# Designing a minibinder for ribonuclease P protein component 2

The binder covers a surface of ribonuclease P protein component 2 from Archaeoglobales that runs from two helices across a loop to the edge of a β-sheet. The starting binder is a helical protein of 92 residues. All structures here are computed rather than measured, so read every effect on binding as a prediction.

Target sequence: MKGLPPSLRRRYRYIAFEVISECKLNGSKLFEVFKETMLSLFGEMKPLGLELKYFDGRRGILRCYREALKDVKFGLNLVSNVENSRVVVVILGVGGTIKSCLRKFIGR

Starting binder: QILKRFSRKRRARLVNKLMNNILFMAEIDLKEGLISKEEFEIVKKLVKVVKKLGGDIDDKIAEEIFKKLDKLDSQKVSKGMKLLIDAMKEML

Folding the sequences together gives this model.
């Protein structure tokens, strides 16, 4: 990871999102559903680089590879249930860093 | 366009998931006064029709769907509703 020159390292993108739901959600369970949704759509062979970088119960930041951004955004629109509650994931925007996403879309 | 990568049965399932999300978001927008009862009924009817068609929506049918959704006041609907409508337009 850090041992490679910048031109050879994988590039990430950070998706700021809000969850509309009937109940307060657990971040770990939300991320499991994100991973399950992407696996169902794209299979195990497609590297997505998913990591939940921030979640406060309502808003979050999801990391993915730059090359996977279109597919990950598509999958997020299909997330409909978490822990037996109806949910909608609303994409607030995309940034190149966590700091940028926090400032622009979360207000930190 | 993305839906063309999937089998007919899988396309129907994905369309159903997106329509369920649109309906749920419309329920919230109605409760918050962002859309009228008449607008909500338009969404309900549209969701029902689209789910019956499943993954067999051609360009002509898609244009009719988009025309009906354009009747919603885009400045008043929630950001969530607008994003879901845009996602549907990208899918179809």
């Amino acid at each position: 990871m850090k041992g490679l020159p910048p031109s050879l390292r994988r590039r990430y993108r950070y998706i700021a999102f809000e969850v509309i739901s009937e109940c307060k959600l657990n971040g770990s369970k939300l991320f499991e559903v994100f991973k399950e949704t992407m696996l169902s759509l794209f299979g195990e062979m497609k590297p997505l680089g998913l990591e939940l970088k921030y979640f406060d119960g309502r808003r979050g930041i999801l990391r993915c590879y730059r090359e996977a951004l279109k597919d990950v955004k598509f999958g997020l629109n299909l997330v409909s249930n978490v822990e037996n509650s109806r949910v909608v994931v609303v994409i607030l925007g995309v940034g190149g860093t966590i700091k940028s996403c926090l400032r622009k879309f979360i207000g930190r | 366009q993305i839906l063309k990568r999937f089998s007919r049965k899988r396309r129907a399932r994905l369309v159903n998931k997106l329509m369920n999300n649109i309906l749920f978001m419309a329920e919230i927008d109605l409760k918050e006064g962002l859309i009228s009862k008449e607008e909500f009924e338009i969404v309900k009817k549209l969701v029902k029709v689209v789910k019956k068609l499943g993954g067999d929506i051609d360009d002509k049918i898609a244009e009719e769907i988009f025309k009906k959704l354009d009747k919603l006041d885009s400045q008043k609907v929630s950001k969530g509703m607008k994003l879901l409508i845009d996602a549907m337009k990208e899918m179809l």

Each candidate is made from the running best, initially the starting binder, and compared with it. Edits are always to the binder.

## K17W, N21F, F24Q and M91D

In the binder's first helix, K17 grazes target L78 and S80, N21 hydrogen-bonds to the backbone of target N77 and V79, and F24 rests against target E22 and R86 through V88. In its fourth helix, M91 meets target F74 and L78. Should we expect these edits to boost binding?

No, expect a large decline, with no reliable docking. Removing backbone hydrogen bonds or placing a charge against nonpolar residues could each be costly, but their effects cannot be separated.

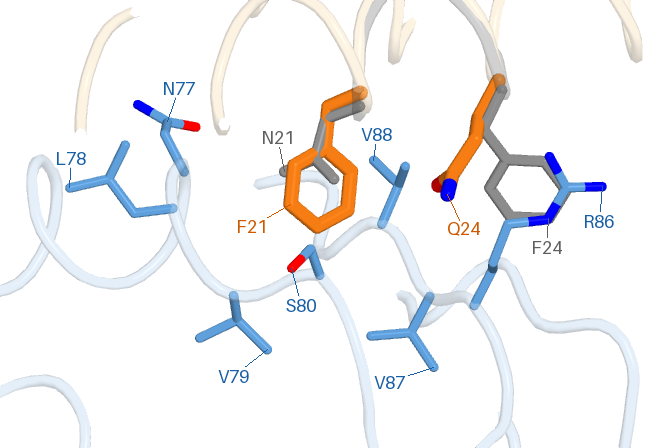
N21F and F24Q overlaid on the earlier pose near target N77, V79 and V88, with old side chains gray, new ones orange and target residues blue. Dashes in these pictures mark polar contacts in a single prediction; the text goes by what most predictions agree on, which may be fewer bonds.

## L84V

Binder L84, in the fourth helix, only brushes target N77 and V88. Is the valine version likely to bind better than the running best?

No, they are predicted to be on par. Valine settles against target V88, while gains and losses elsewhere seem to offset each other. L84 stays.

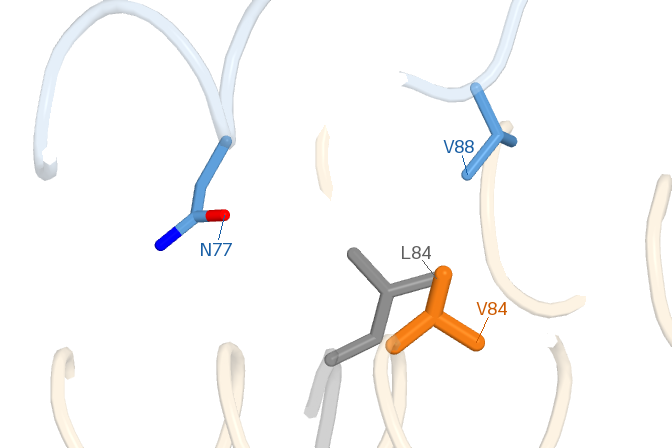
L84V beside target N77 and V88.

## N21Y

Besides bonding to the target backbone, binder N21 lies against target S80 and V88. Is N21Y predicted to be the better binder?

No, it is predicted to be far worse, and no dependable pose emerges. Tyrosine probably cannot fit this spot or reproduce the hydrogen bonds of a compact amide.

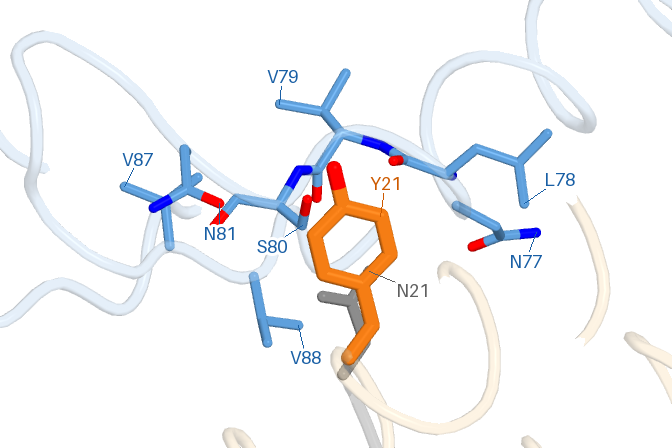
N21Y overlaid on the earlier pose, near target N77 through N81.

## F6M, N21P, E27F and L84V

Binder F6, in the N-terminal loop, touches target L41, and first-helix E27 forms a salt bridge with target R86. N21 bonds to the target backbone, and L84 skims target V88. Is this candidate likely to be a poorer binder?

Yes, much poorer by prediction, with its placement uncertain. L84V alone is neutral, which points to the other edits. Proline is a plausible culprit, since it disrupts helices and cannot donate hydrogen bonds.

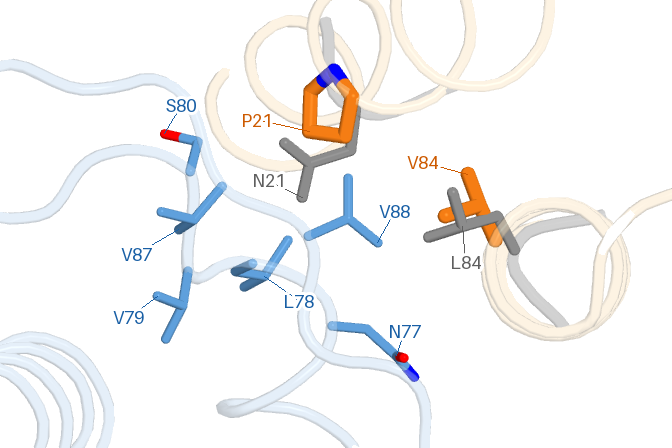
N21P and L84V overlaid on the earlier pose, near target N77, V79 and V88.

## I2V, L18V, N21F and K79F

Binder I2, in the N-terminal loop, touches target F74, and first-helix L18 grazes target N77 and L78. N21 and fourth-helix K79 bond to the target backbone, the latter at L92. Should we expect a boost from these edits?

No, expect a steep decline and no trustworthy pose. The ring at position 21 is suspect, given N21Y, although the other edits may contribute.

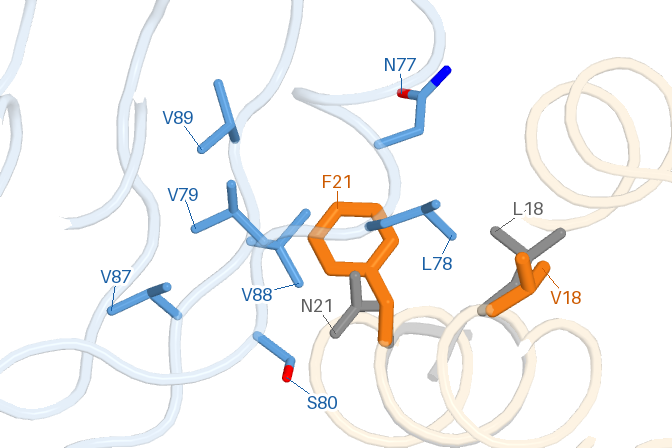
N21F and L18V overlaid on the earlier pose, near target N77, L78 and V79.

## N21E

Binder N21 donates hydrogen bonds to the backbone of target N77 and V79. Would a glutamate version be expected to outperform the running best?

No, it is the poorer binder in the prediction. E21 touches target S80 and forms a salt bridge with target R86, but the backbone bonds disappear, as does binder E27's bridge to R86. A carboxylate cannot donate to backbone carbonyls, which likely explains the loss.

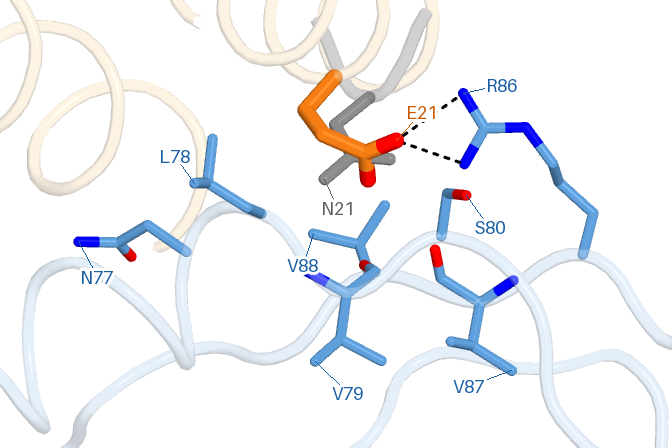
N21E among target N77, V79, S80 and R86.

## L14F, L18I, N21S and F24M

All these positions lie in the binder's first helix. L14 meets target L41, L18 skims target L78, N21 bonds to the target backbone, and F24 covers target R86 through V88. Is this candidate predicted to bind better?

No, it is predicted to be far worse, without a credible pose. Serine may be too short to replace asparagine, but no edit is isolated here.

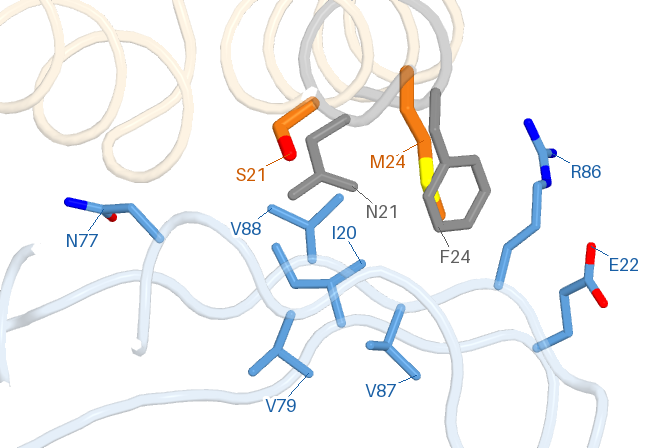
F24M and N21S near target N77, V79, R86 and V88.

## F24Q, M25K, K52D and L83A

Binder F24 and its neighbor M25 share target V88, with M25 also reaching target I20. Fourth-helix L83 touches target V90 and I91, while second-helix K52 has no lasting contact. Is this candidate likely to bind more poorly?

No, it is predicted to be equivalent, and the running best stands. Q24 meets target R86 and V88, K25 meets target V88 and V90, and A83 and D52 make no lasting contact. The pose shifts, loosening binder N21 but bringing binder I2 to target F42 and D71, which may compensate.

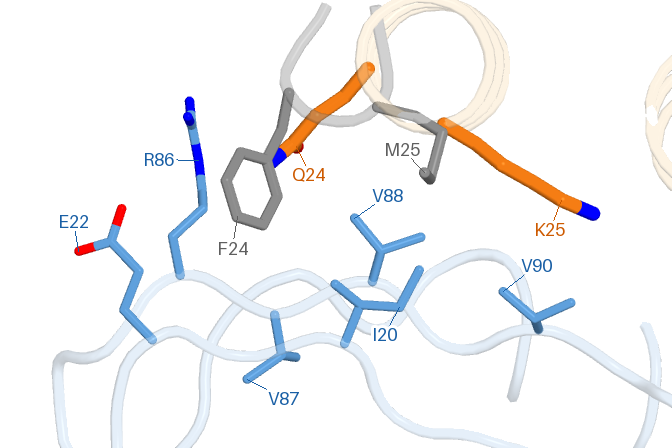
F24Q and M25K near target I20, R86, V88 and V90.

## R13N

Binder R13, in the first helix, makes only glancing contact with target S40. Should we expect R13N to boost binding?

No, expect no real change. Asparagine loses that contact, which was probably worth little. R13 stays.

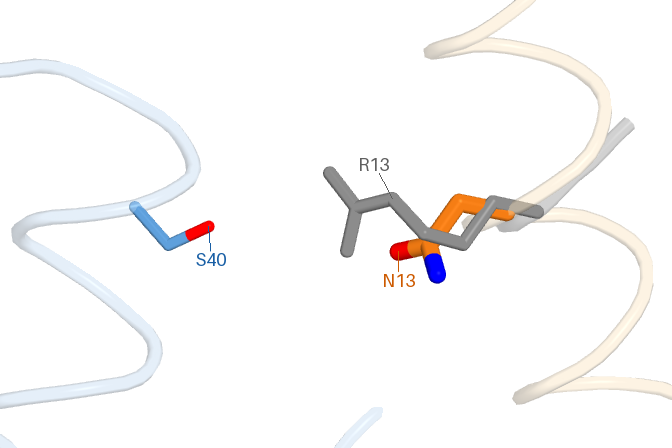
R13N near target S40.

## I2V

Binder I2 rests against the ring of target F74. Is the valine version likely to beat the running best?

No, the two are modelled as on par. Valine still reaches F74, as binder L14 now does, so either branched side chain seems adequate. I2 stays.

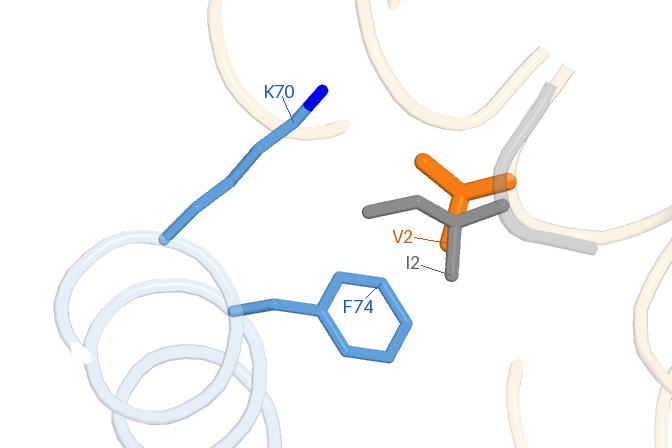
I2V near target K70 and F74.

## L14A

Binder L14 makes a nonpolar contact with target L41. Is L14A predicted to be the better binder?

Yes, it is predicted better and becomes the running best. Alanine only brushes target L41 and L78, but binder R13 now hydrogen-bonds to target S40 and binder K17 leans on target L78. The smaller side chain may let its neighbors settle closer.

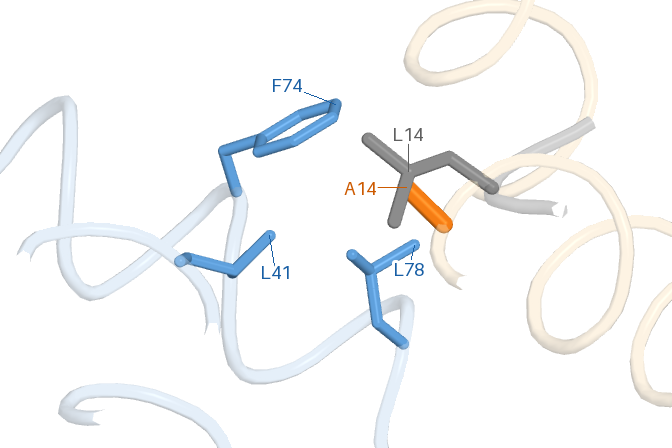
L14A beside target L41, F74 and L78.

## A14L, K17Q, F24Y and D86Q

Binder A14 grazes target L41 and L78, K17 touches target L78, and F24 lies against target E22 and R86 through V88. Fourth-helix D86 has no lasting contact. Is this candidate likely to be a poorer binder?

No, it is predicted to be better, and all its edits carry forward. The restored L14 meets target L41 and F74, Y24 keeps target R86 and V88, Q17 skims target L78, and Q86 stays clear. Binder L3 and F6 also reach target F74, while binder E27 loses its salt bridge. Fuller coverage of F74 may explain the gain, but no single edit can be credited.

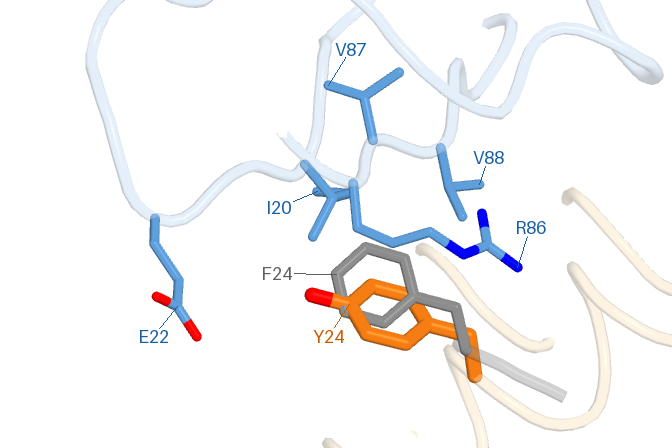
F24Y near target E22, R86 and V88.

## L83M

Binder L83 now rests on target V90 in the sheet. Should we expect methionine to boost binding?

No, expect a decline. M83 touches target I91 instead, and the binder's fourth helix gains contacts with target F74 and N77. However, binder R5 loses a salt bridge to target D71 and binder F6 leaves target F74. The longer side chain may favor one side of the interface at the other's expense.

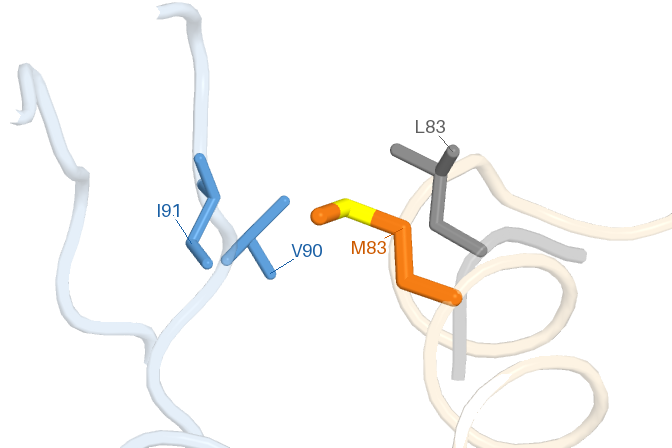
L83M near target V90 and I91, with the old binder overlaid on the new pose.

## R10Y

Binder R10, in the first helix, hydrogen-bonds to both the backbone and side chain of target S40. Is the tyrosine version likely to improve on the running best?

No, it is predicted to be much poorer. Tyrosine keeps only the backbone bond. Arginine's charge and flexible reach may suit this helix end, though the small contact change hardly explains so large a drop.

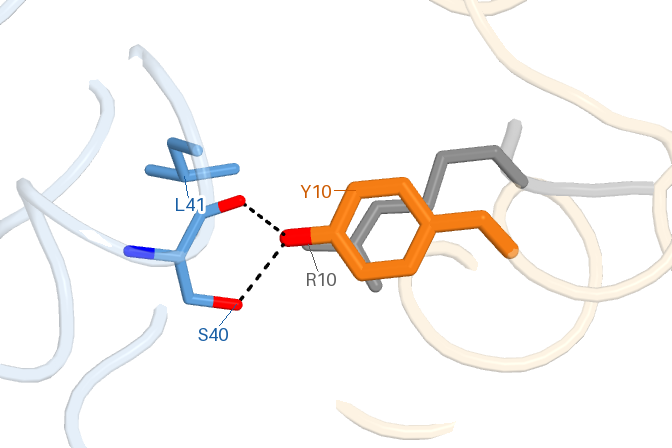
R10Y beside target S40 and L41.

## E90D

Binder E90, in the fourth helix, forms a salt bridge with target K73. Is E90D predicted to be the better binder?

Yes, it is predicted better, and it becomes the running best. Aspartate keeps the bridge, nestles against K73 and adds a hydrogen bond to target N77. Binder N21 gains a backbone bond to target L78, and binder L18 reaches target F74, although some sheet contacts fade. The shorter acid may draw the binder closer to this target helix.

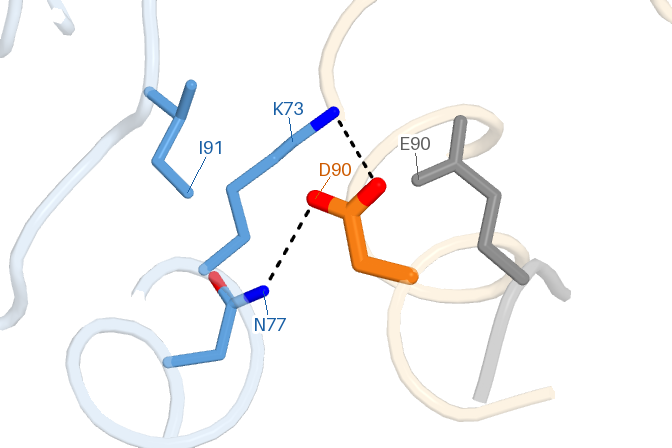
E90D near target K73, N77 and I91.

## R8K

Binder R8, in the first helix, has no persistent contact with the target. Is R8K likely to be a poorer binder?

Yes, far poorer by prediction. Lysine makes no lasting contact either, yet binder L3 and F6 leave target F74, and binder L14 leaves target L78, despite gains elsewhere. Direct contacts do not explain this; arginine might help hold the binder's N-terminal region in shape.

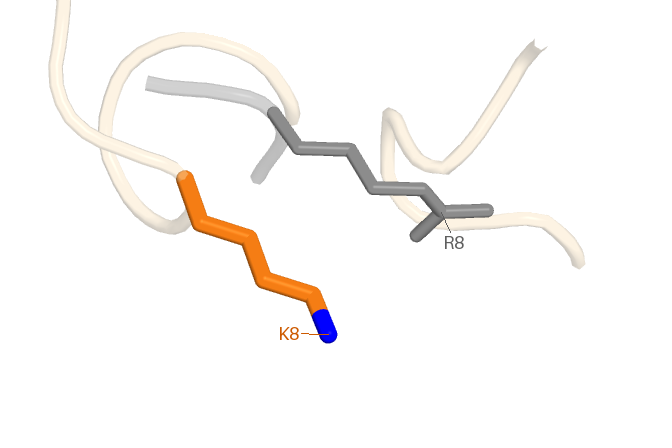
R8K, with no target residue close enough to be drawn.

## L14Y

Binder L14 now sits among target L41, F74 and L78. Should we expect tyrosine to boost binding?

No, expect a decline. Y14 hydrogen-bonds to target S40 and keeps L41 and L78, but the pose shifts. Target F74 loses binder positions 3, 6 and 14, and binder R5's salt bridge breaks. A spot that accepts alanine or leucine may be too tight for this ring.

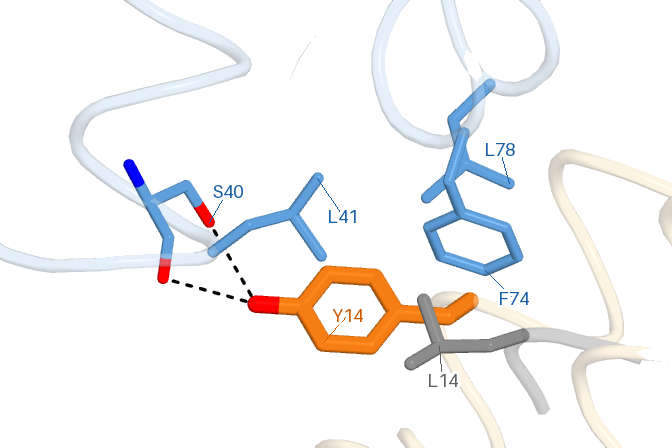
L14Y among target S40, L41, F74 and L78.

## Q17E

Binder Q17 now lies against target L78. Is the glutamate version likely to bind better than the running best?

No, it is predicted to be much poorer. E17 only grazes L78, and binder F6, L14 and L18 each lose nonpolar contact. Since lysine and glutamine both serve here, negative charge is the likely problem.

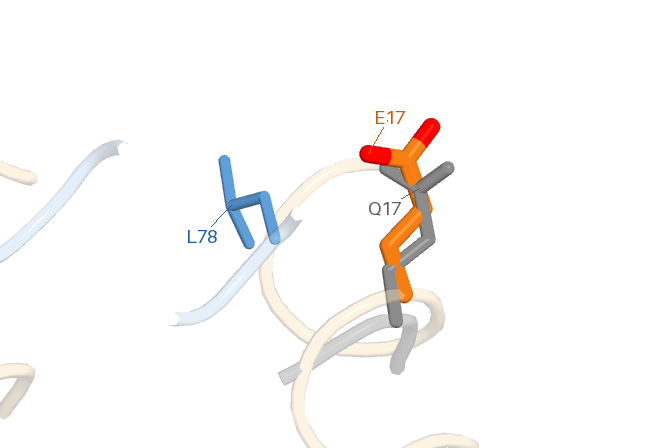
Q17E beside target L78.

## M25V

Binder M25 touches target V88 and V90 on the sheet. Is M25V predicted to be the better binder?

No, it is predicted comparable, so M25 stays. Valine keeps those contacts and reaches target I20, which binder I28 releases. This patch seems tolerant of different side chains.

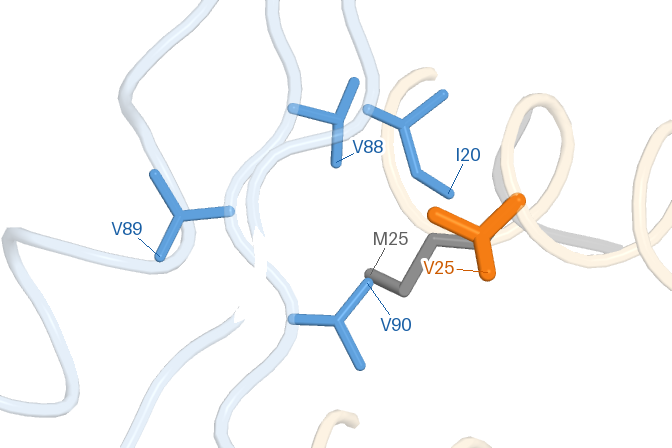
M25V against target I20, V88, V89 and V90.

## What this target wants from a binder

The overall best carries K17Q, F24Y, D86Q and E90D. It is predicted to bind far better than the starting binder, with a confidently modelled interface.

Final binder: QILKRFSRKRRARLVNQLMNNILYMAEIDLKEGLISKEEFEIVKKLVKVVKKLGGDIDDKIAEEIFKKLDKLDSQKVSKGMKLLIQAMKDML

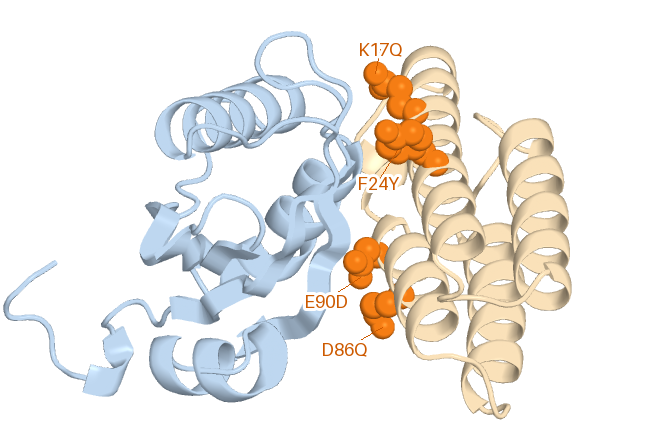
The final complex, with the target pale blue, the binder pale orange and side chains that differ from the start shown as orange spheres.

The predictions favor asparagine at binder position 21, bonding to the backbone of target N77 through V79. Every candidate that replaces it fares worse. They also favor nonpolar side chains at binder positions 2, 3, 6, 14 and 18, covering the patch formed by target L41, F74 and L78. Losing contact with F74 repeatedly accompanies weaker predicted binding.

Around that patch, the predictions favor binder R10 at target S40, R5 at target D71, and a short acid, D90, at target K73 and N77. Binder positions 24 and 25 cover the target's sheet edge around V88 and appear more forgiving.

The modelled results argue against tyrosine at binder positions 10 and 14, glutamate at 17 and methionine at 83. They also favor keeping binder R8, even though it has no steady hold on the target.